# Shaping a nanobody against a bacterial response regulator

The surface our nanobody covers belongs to a response regulator from an Anaerolineae bacterium. It combines helices, loops and a short piece of strand with the chain's tail.

Target: MRTYIVTDQPQLQSAIQFLLDHQPHFSVVDSIDQKNFILPQIEAAPPELILLDWDMLGQATIELLEMLSLLEEQPKVLVFSLRPEVERVALQAGANVFICKSDSPEKLVKVLRKLIEPEIQP

Starting nanobody: QVQLVESGGGSAQPGGSLRLSCAVSGSSFIVNMMGWFRQAPGKQRELVARINPGLGSTNYADSVKGRFTISRDNGWNTVYLQSNSLKPEDSAVYYCNVNVYLPDIGMNRRYWGQGTQVTVSS

Predicted starting complex, target first:
């Protein structure tokens, strides 16, 4: 699963990178720390999974999620934030799942494993 | 599990109308996005129309604006596409696409219909 990490917090990026490097089926292929590079990089090299820091973009996260939902091949999106109250709007905007930054690394691993399970279509 | 039942496809004359519907059924789900994509032979699948009831947003492809109207029935979790002023270029397989929150797994899942053929005579 080709994965982008989108956060402007270097310590968080490094922690997530380290965690995913120790998990099967994930390959971190880019990390994006500037708002202006997100859409151009996604268009140039579409990922399968995006780990998206809400606290970097704030309300602009909603617009990004809606734009991702219009793609022919829509990436899976995990949104994470210190603010648990943004979960509902993140899911409404098209995120597959939400994780609070205060949640344990074990919860992140559990959620990521669930995320890579094949979607069953009728 | 969530199931989609598509209906309303078929043949039309140029300038005619069709009403497509897609009913979402199952247990314990919340619909976050509903929409229609289409694919003509030899072409990529493209968005036709999408509605996000939680955010109150709608999106249309430029090729259908003013001719097609997306709507939903709040009581039955059904999305409709009223397709007026049909053109031969509208001939395609139309796929219902929904993004639903499943409380039992704590995630959004995306579901695709099996597709319904729309044929507009040339």
């Amino acid at each position: 699963m080709r994965t982008y990490i989108v956060t402007d917090q270097p310590q968080l990026q490094s922690a997530i990178q380290f965690l995913l490097d120790h998990q099967p089926h994930f390959s971190v292929v880019d990390s994006i720390d500037q708002k202006n590079f997100i859409l151009p990089q996604i268009e140039a090299a579409p990922p399968e999974l995006i780990l998206l820091d809400w606290d970097m973009l704030g309300q602009a996260t909603i617009e990004l999620l809606e734009m991702l939902s219009l793609l022919e091949e829509q990436p899976k999106v995990l949104v994470f934030s210190l603010r648990p109250e943004v979960e509902r709007v993140a899911l409404q905007a098209g995120a597959n799942v939400f994780i609070c930054k205060s949640d344990s690394p074990e919860k992140l691993v559990k959620v990521l494993r669930k995320l890579i399970e094949p979607e069953i279509q009728p | 599990q969530v199931q989609l039942v598509e209906s309303g496809g078929g043949s039309a004359q140029p300038g005619g109308s069709l009403r497509l519907s897609c009913a979402v059924s199952g247990s314990s789900f919340i619909v976050n996005m509903m929409g229609w994509f289409r694919q003509a032979p030899g072409k990529q699948r493209e968005l036709v129309a999408r509605i996000n009831p939680g955010l109150g947003s709608t999106n249309y492809a430029d090729s259908v604006k003013g001719r097609f109207t997306i709507s939903r029935d709040n009581g039955w979790n059904t999305v409709y596409l009223q397709s007026n002023s049909l053109k031969p270029e509208d001939s395609a397989v139309y796929y219902c696409n929904v993004n639903v929150y499943l409380p039992d797994i704590g995630m959004n899942r995306r579901y695709w219909g099996q597709g319904t053929q729309v044929t507009v005579s040339s």

Numbering runs sequentially along each chain, with no antibody scheme. Every structure is computed, and every shift in binding is a model's judgment of the interface, not a measurement. Each round changes the parent sequence, our best design so far, and is compared with it.

## Round 1: M107I

We begin with M107I in CDR3, and predicted binding is reduced. Methionine lies against the target's Val97, Val111, Lys114 and Leu115, whereas isoleucine keeps only Val97 and Lys114. The shorter, branched chain probably fills this patch less well.

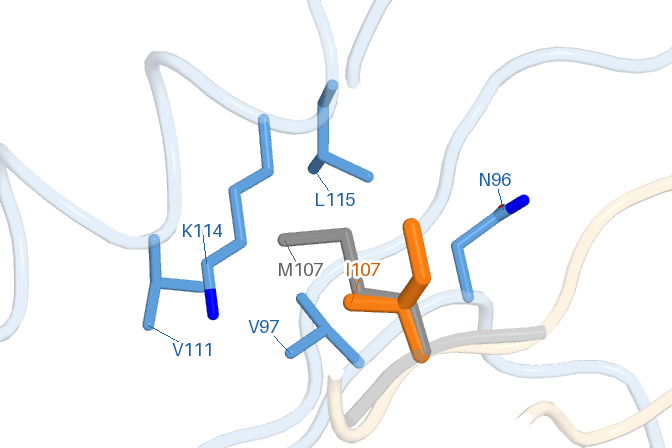
M107I near target Val97, Val111, Lys114 and Leu115, with the old side chain gray, the new one orange and target residues blue. Throughout, dashed lines are the polar contacts of just the one model drawn; the discussion ignores those that don't recur across predictions.

## Round 2: R50K and R110T

With R50K in CDR2 and R110T in CDR3, predicted binding is essentially unchanged. Lysine gives up arginine's salt bridge to target Glu66 but still hydrogen-bonds to Ser69. Threonine drops a hydrogen bond to target Gln74, which the binder's Asn97 picks up, perhaps compensating. The parent stays.

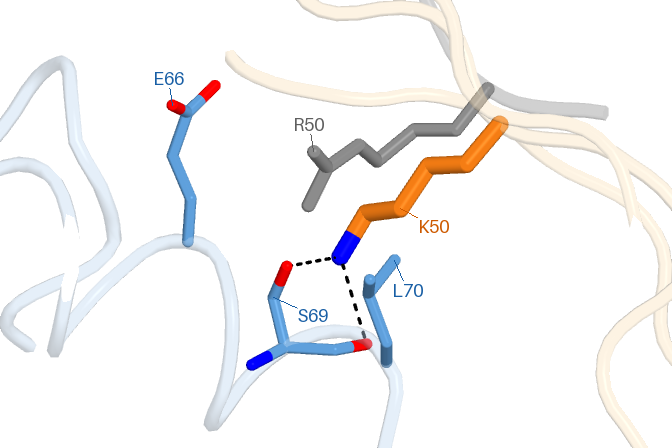
R50K beside target Glu66, Ser69 and Leu70.

## Round 3: M33A and N52S

Pairing M33A in CDR1 with N52S in CDR2 sharply reduces predicted binding. Methionine rested on target Ser69 and Ala93, and asparagine hydrogen-bonded to the Gln92 backbone. Neither replacement holds a lasting contact, presumably because both are too short.

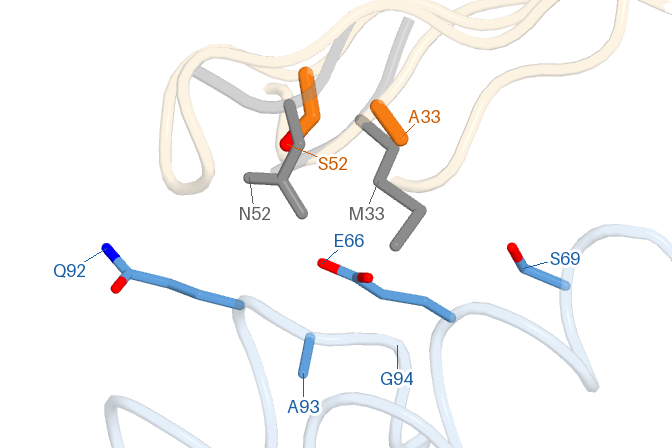
M33A and N52S with target Ser69, Gln92 and Ala93.

## Round 4: G54D

G54D, in CDR2, reduces predicted binding. Glycine only grazed target Gln92; aspartate presses against it, while the binder's Leu55 loses that contact. Bringing in a charge without a partner may be the cost.

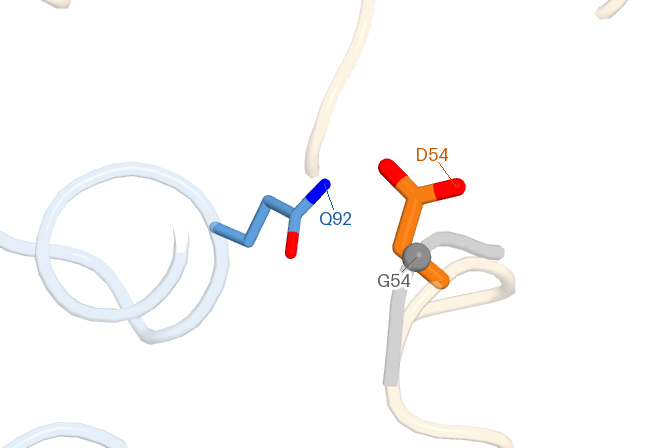
G54D next to target Gln92.

## Round 5: R50K and L55F

Now R50K joins L55F in CDR2, and predicted binding is greatly reduced. Phenylalanine reaches target Ile62 and Val89, but Glu66 loses its salt bridge, its leucine contact and its hydrogen bond from the binder's Ser57. Since R50K was tolerated earlier, this wider loss around Glu66 may be responsible.

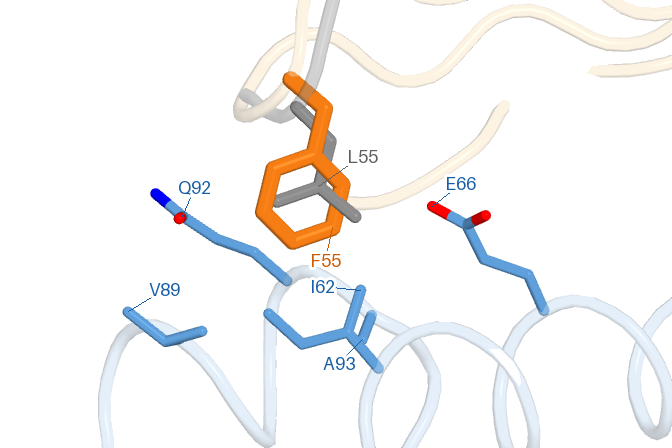
L55F among target Ile62, Glu66, Val89, Gln92 and Ala93.

## Round 6: N99Q and R109S

N99Q and R109S, both in CDR3, leave predicted binding reduced. The longer glutamine gains a hydrogen bond to the target's Gly94 backbone, but serine abandons arginine's salt bridge with Glu117. That loss plausibly outweighs the gain.

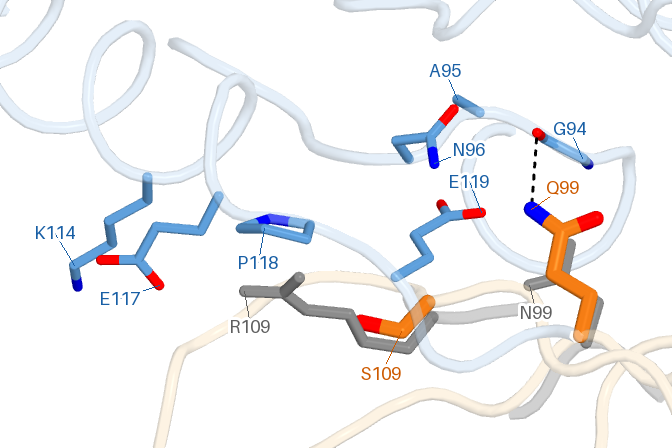
N99Q and R109S with target Gly94 and Glu117.

## Round 7: I105T and N108R

After I105T and N108R in CDR3, predicted binding is severely reduced. The model finds no reliable placement, so we can read only the old contacts. Isoleucine merely brushed target Lys114, while asparagine hydrogen-bonded to the backbone of Leu91, Ala95 and Asn96. Asparagine's loss is the likelier cause.

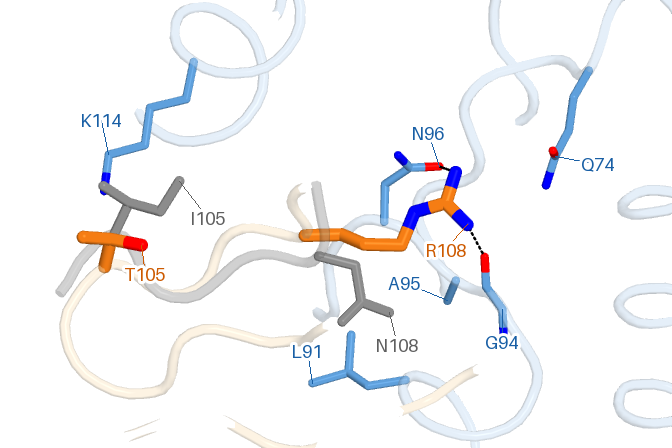
N108R and I105T with target Leu91, Ala95, Asn96 and Lys114.

## Round 8: G54A and G106R

Combining G54A in CDR2 with G106R in CDR3 improves predicted binding. Both glycines made only glancing contact. Alanine now meets target Gln92 without adding charge, and arginine forms a salt bridge with Glu87, despite the target's positive Lys107 nearby. Either could contribute, and both enter the parent sequence.

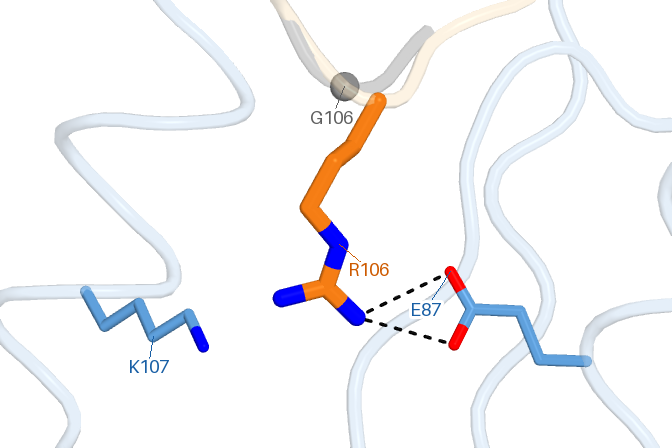
G106R near target Glu87 and Lys107.

## Round 9: R110H and Y111P

R110H with Y111P, late in CDR3, reduces predicted binding substantially. The binder shifts: position 110 trades target Gln74 for Glu63, position 111 leaves Pro122, and the salt bridge to Glu87 disappears. Proline's restricted backbone may distort the loop, though histidine could share the blame.

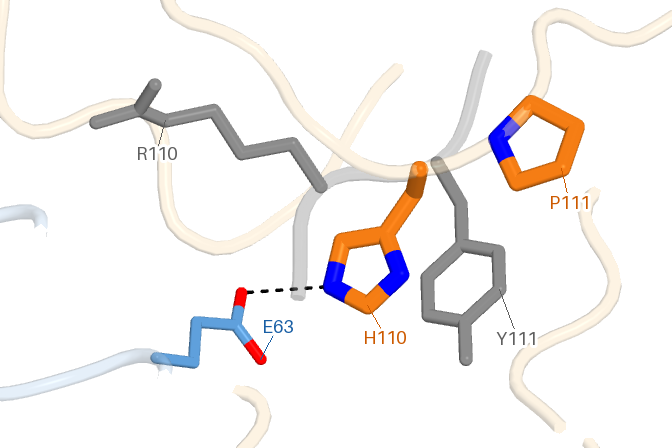
R110H and Y111P near target Glu63, with the old binder overlaid on the new pose.

## Round 10: M33I

With M33I alone in CDR1, predicted binding is improved. Methionine lay against target Ser69; isoleucine just skims Ser69, Gln92, Ala93 and Gly94, which hardly explains the gain. The compact side chain may let the surfaces settle, since framework Phe37 now meets target Leu71 and Glu72. We carry M33I forward.

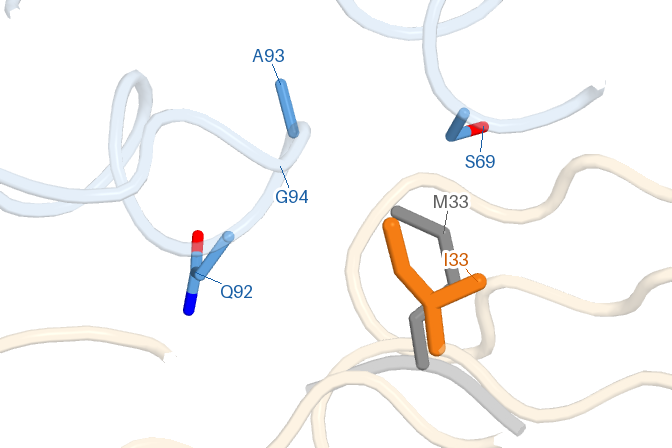
M33I facing target Ser69, Gln92, Ala93 and Gly94.

## Round 11: I33W and N108D

I33W in CDR1 and N108D in CDR3 leave predicted binding drastically reduced, with no trustworthy model of the complex. Tryptophan may crowd the space isoleucine occupied. Aspartate, meanwhile, lacks the amide that lets asparagine donate hydrogen bonds to the target's backbone. We cannot separate these effects.

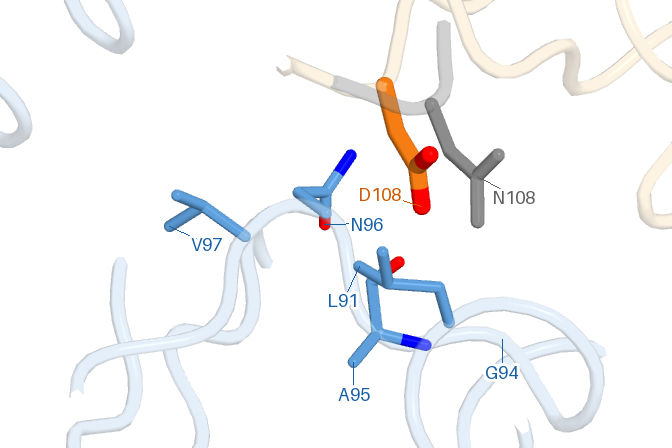
N108D beside target Leu91, Ala95 and Asn96.

## Round 12: L55F

On its own, L55F in CDR2 leaves predicted binding about level. The ring keeps leucine's contacts with target Glu66 and Ala93 and adds Ile62, Val89 and Gln92. More contact does not guarantee a better design, and the parent keeps leucine.

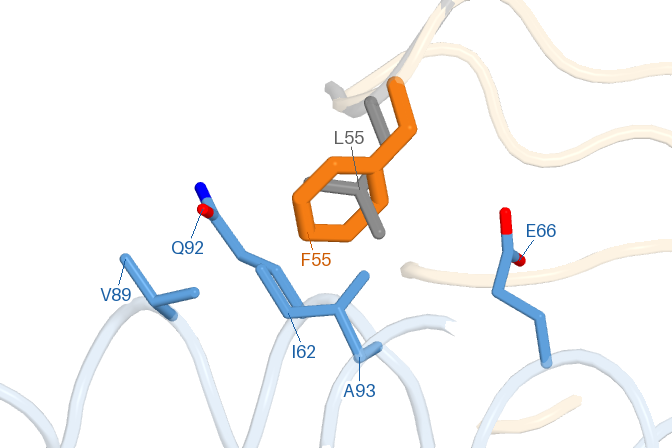
L55F against target Ile62, Glu66, Val89, Gln92 and Ala93.

## Round 13: R109Y and Y111G

Predicted binding is reduced by R109Y and Y111G in CDR3. Neither old residue was firmly engaged; the new tyrosine rests on target Ile120, which glycine grazes. Nearby, the binder's Ile105 leaves target Lys114 and Met107 leaves Val111, suggesting a loosened loop.

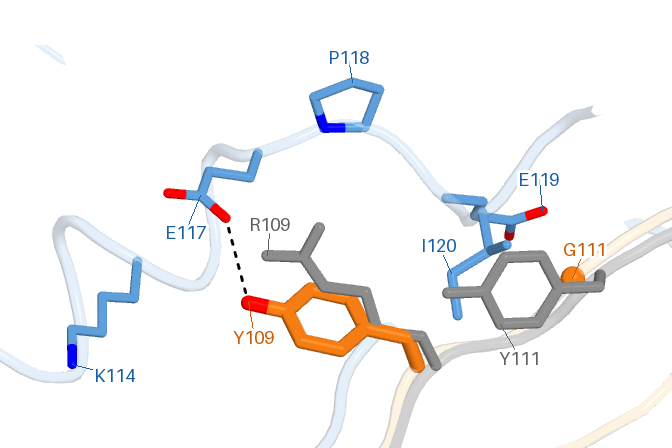
R109Y and Y111G with target Lys114, Glu119 and Ile120.

## Round 14: N99F and R110Y

For N99F and R110Y, again in CDR3, predicted binding is improved. Where asparagine hardly reached target Gly94, phenylalanine spreads across Gly94, Ala95 and Asn96, a loop that may suit a flat ring. Tyrosine exchanges arginine's hydrogen bonds to the Leu71 and Glu72 backbone for contact with Gln74, which also bonds to the binder's Asn97. Both changes join the parent sequence.

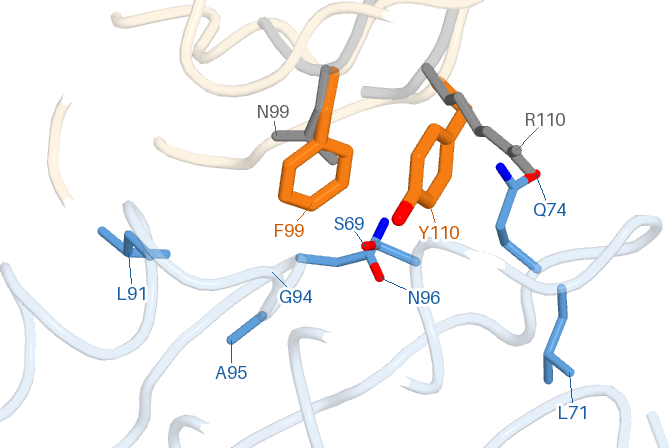
R110Y and N99F with target Gln74, Gly94, Ala95 and Asn96.

## Round 15: L55F and S57T

L55F plus S57T in CDR2 leaves predicted binding effectively unchanged. Threonine's hydroxyl preserves serine's hydrogen bond to target Glu66. Phenylalanine adds Val89 and Gln92, but the binder's Arg50 loses its salt bridge, possibly offsetting that. We keep the parent.

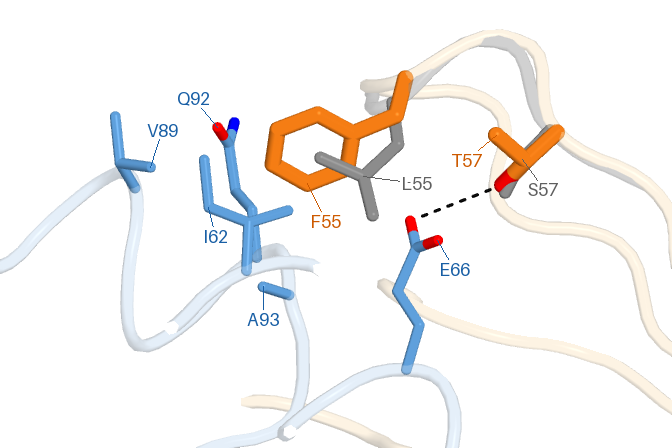
L55F and S57T near target Glu66, Val89 and Gln92.

## Round 16: F99L and M107I

With F99L and M107I in CDR3, predicted binding holds steady. Leucine retains only target Gly94, and isoleucine only Lys114 and Leu115. The thinner contacts do not explain this tolerance, and the cost of M107I seems to depend on context. Neither change is kept.

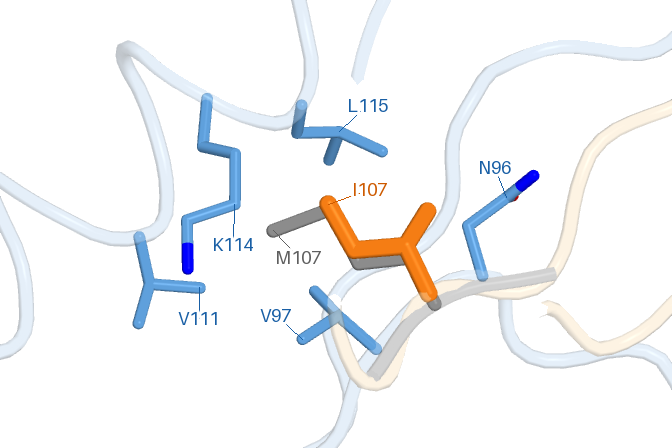
M107I beside target Val97, Val111, Lys114 and Leu115.

## Round 17: R109Y and Y110R

R109Y together with the reversion Y110R reduces predicted binding. In this CDR3 pair, position 109 loses its salt bridge to target Glu119 and its hydrogen bond to the Lys114 backbone. Arginine at 110 returns to Leu71 and Glu72, while the binder's Phe99 slips off Ala95 and Asn96. Either change could be costly.

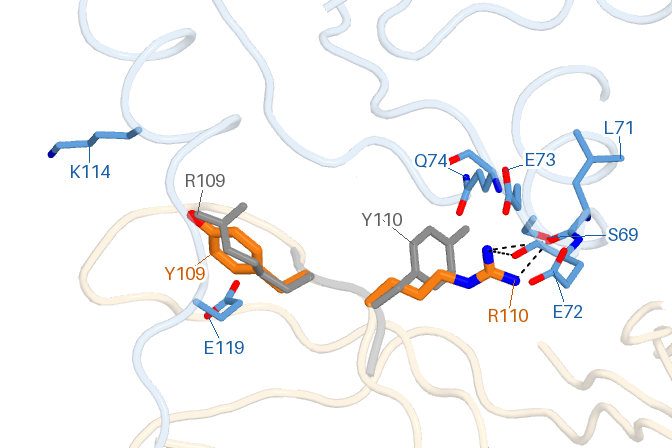
R109Y and Y110R with target Leu71, Glu72, Gln74, Lys114 and Glu119.

## The resulting design

The best design comes from round 14 and carries M33I, G54A, N99F, G106R and R110Y. Its interface is confidently modelled, and predicted binding is greatly improved over the start.

Final nanobody: QVQLVESGGGSAQPGGSLRLSCAVSGSSFIVNIMGWFRQAPGKQRELVARINPALGSTNYADSVKGRFTISRDNGWNTVYLQSNSLKPEDSAVYYCNVFVYLPDIRMNRYYWGQGTQVTVSS

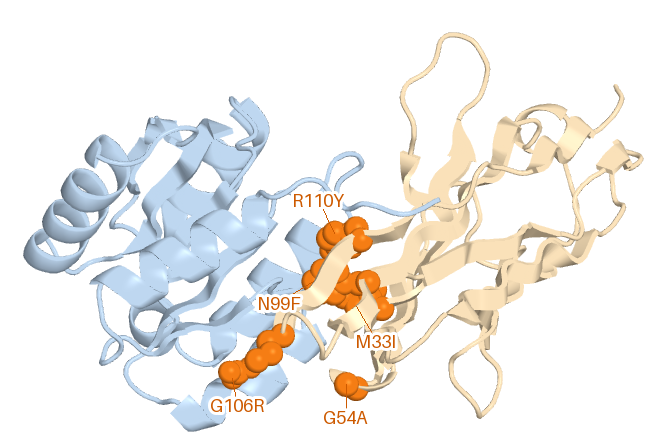
The final complex, with the target pale blue, the binder pale orange and side chains differing from the start as orange spheres.

## What this target wants

In CDR3, the predictions favor Asn108 bonding to the target's backbone, flexible Met107 on the Val97 and Leu115 patch, and positive Arg109 facing the acidic tail. Aromatics at 99 and 110 are favored as a pair, though leucine at 99 is tolerated alongside Ile107. Arg106 is favored together with small, neutral Ala54, although its Glu87 salt bridge is absent from the final model.

Elsewhere, they favor compact, hydrophobic Ile33, Asn52 reaching the target's Gln92 backbone, and Arg50 with a hydroxyl at 57 engaging target Glu66. Position 55 accepts leucine or phenylalanine when Arg50 is present.

The predictions disfavor aspartate at 54 and Lys50 combined with Phe55. They also caution against charge at 108, removing Arg109, shrinking 33 and 52 together, tryptophan at 33, and proline or glycine at 111, though these all come from paired changes.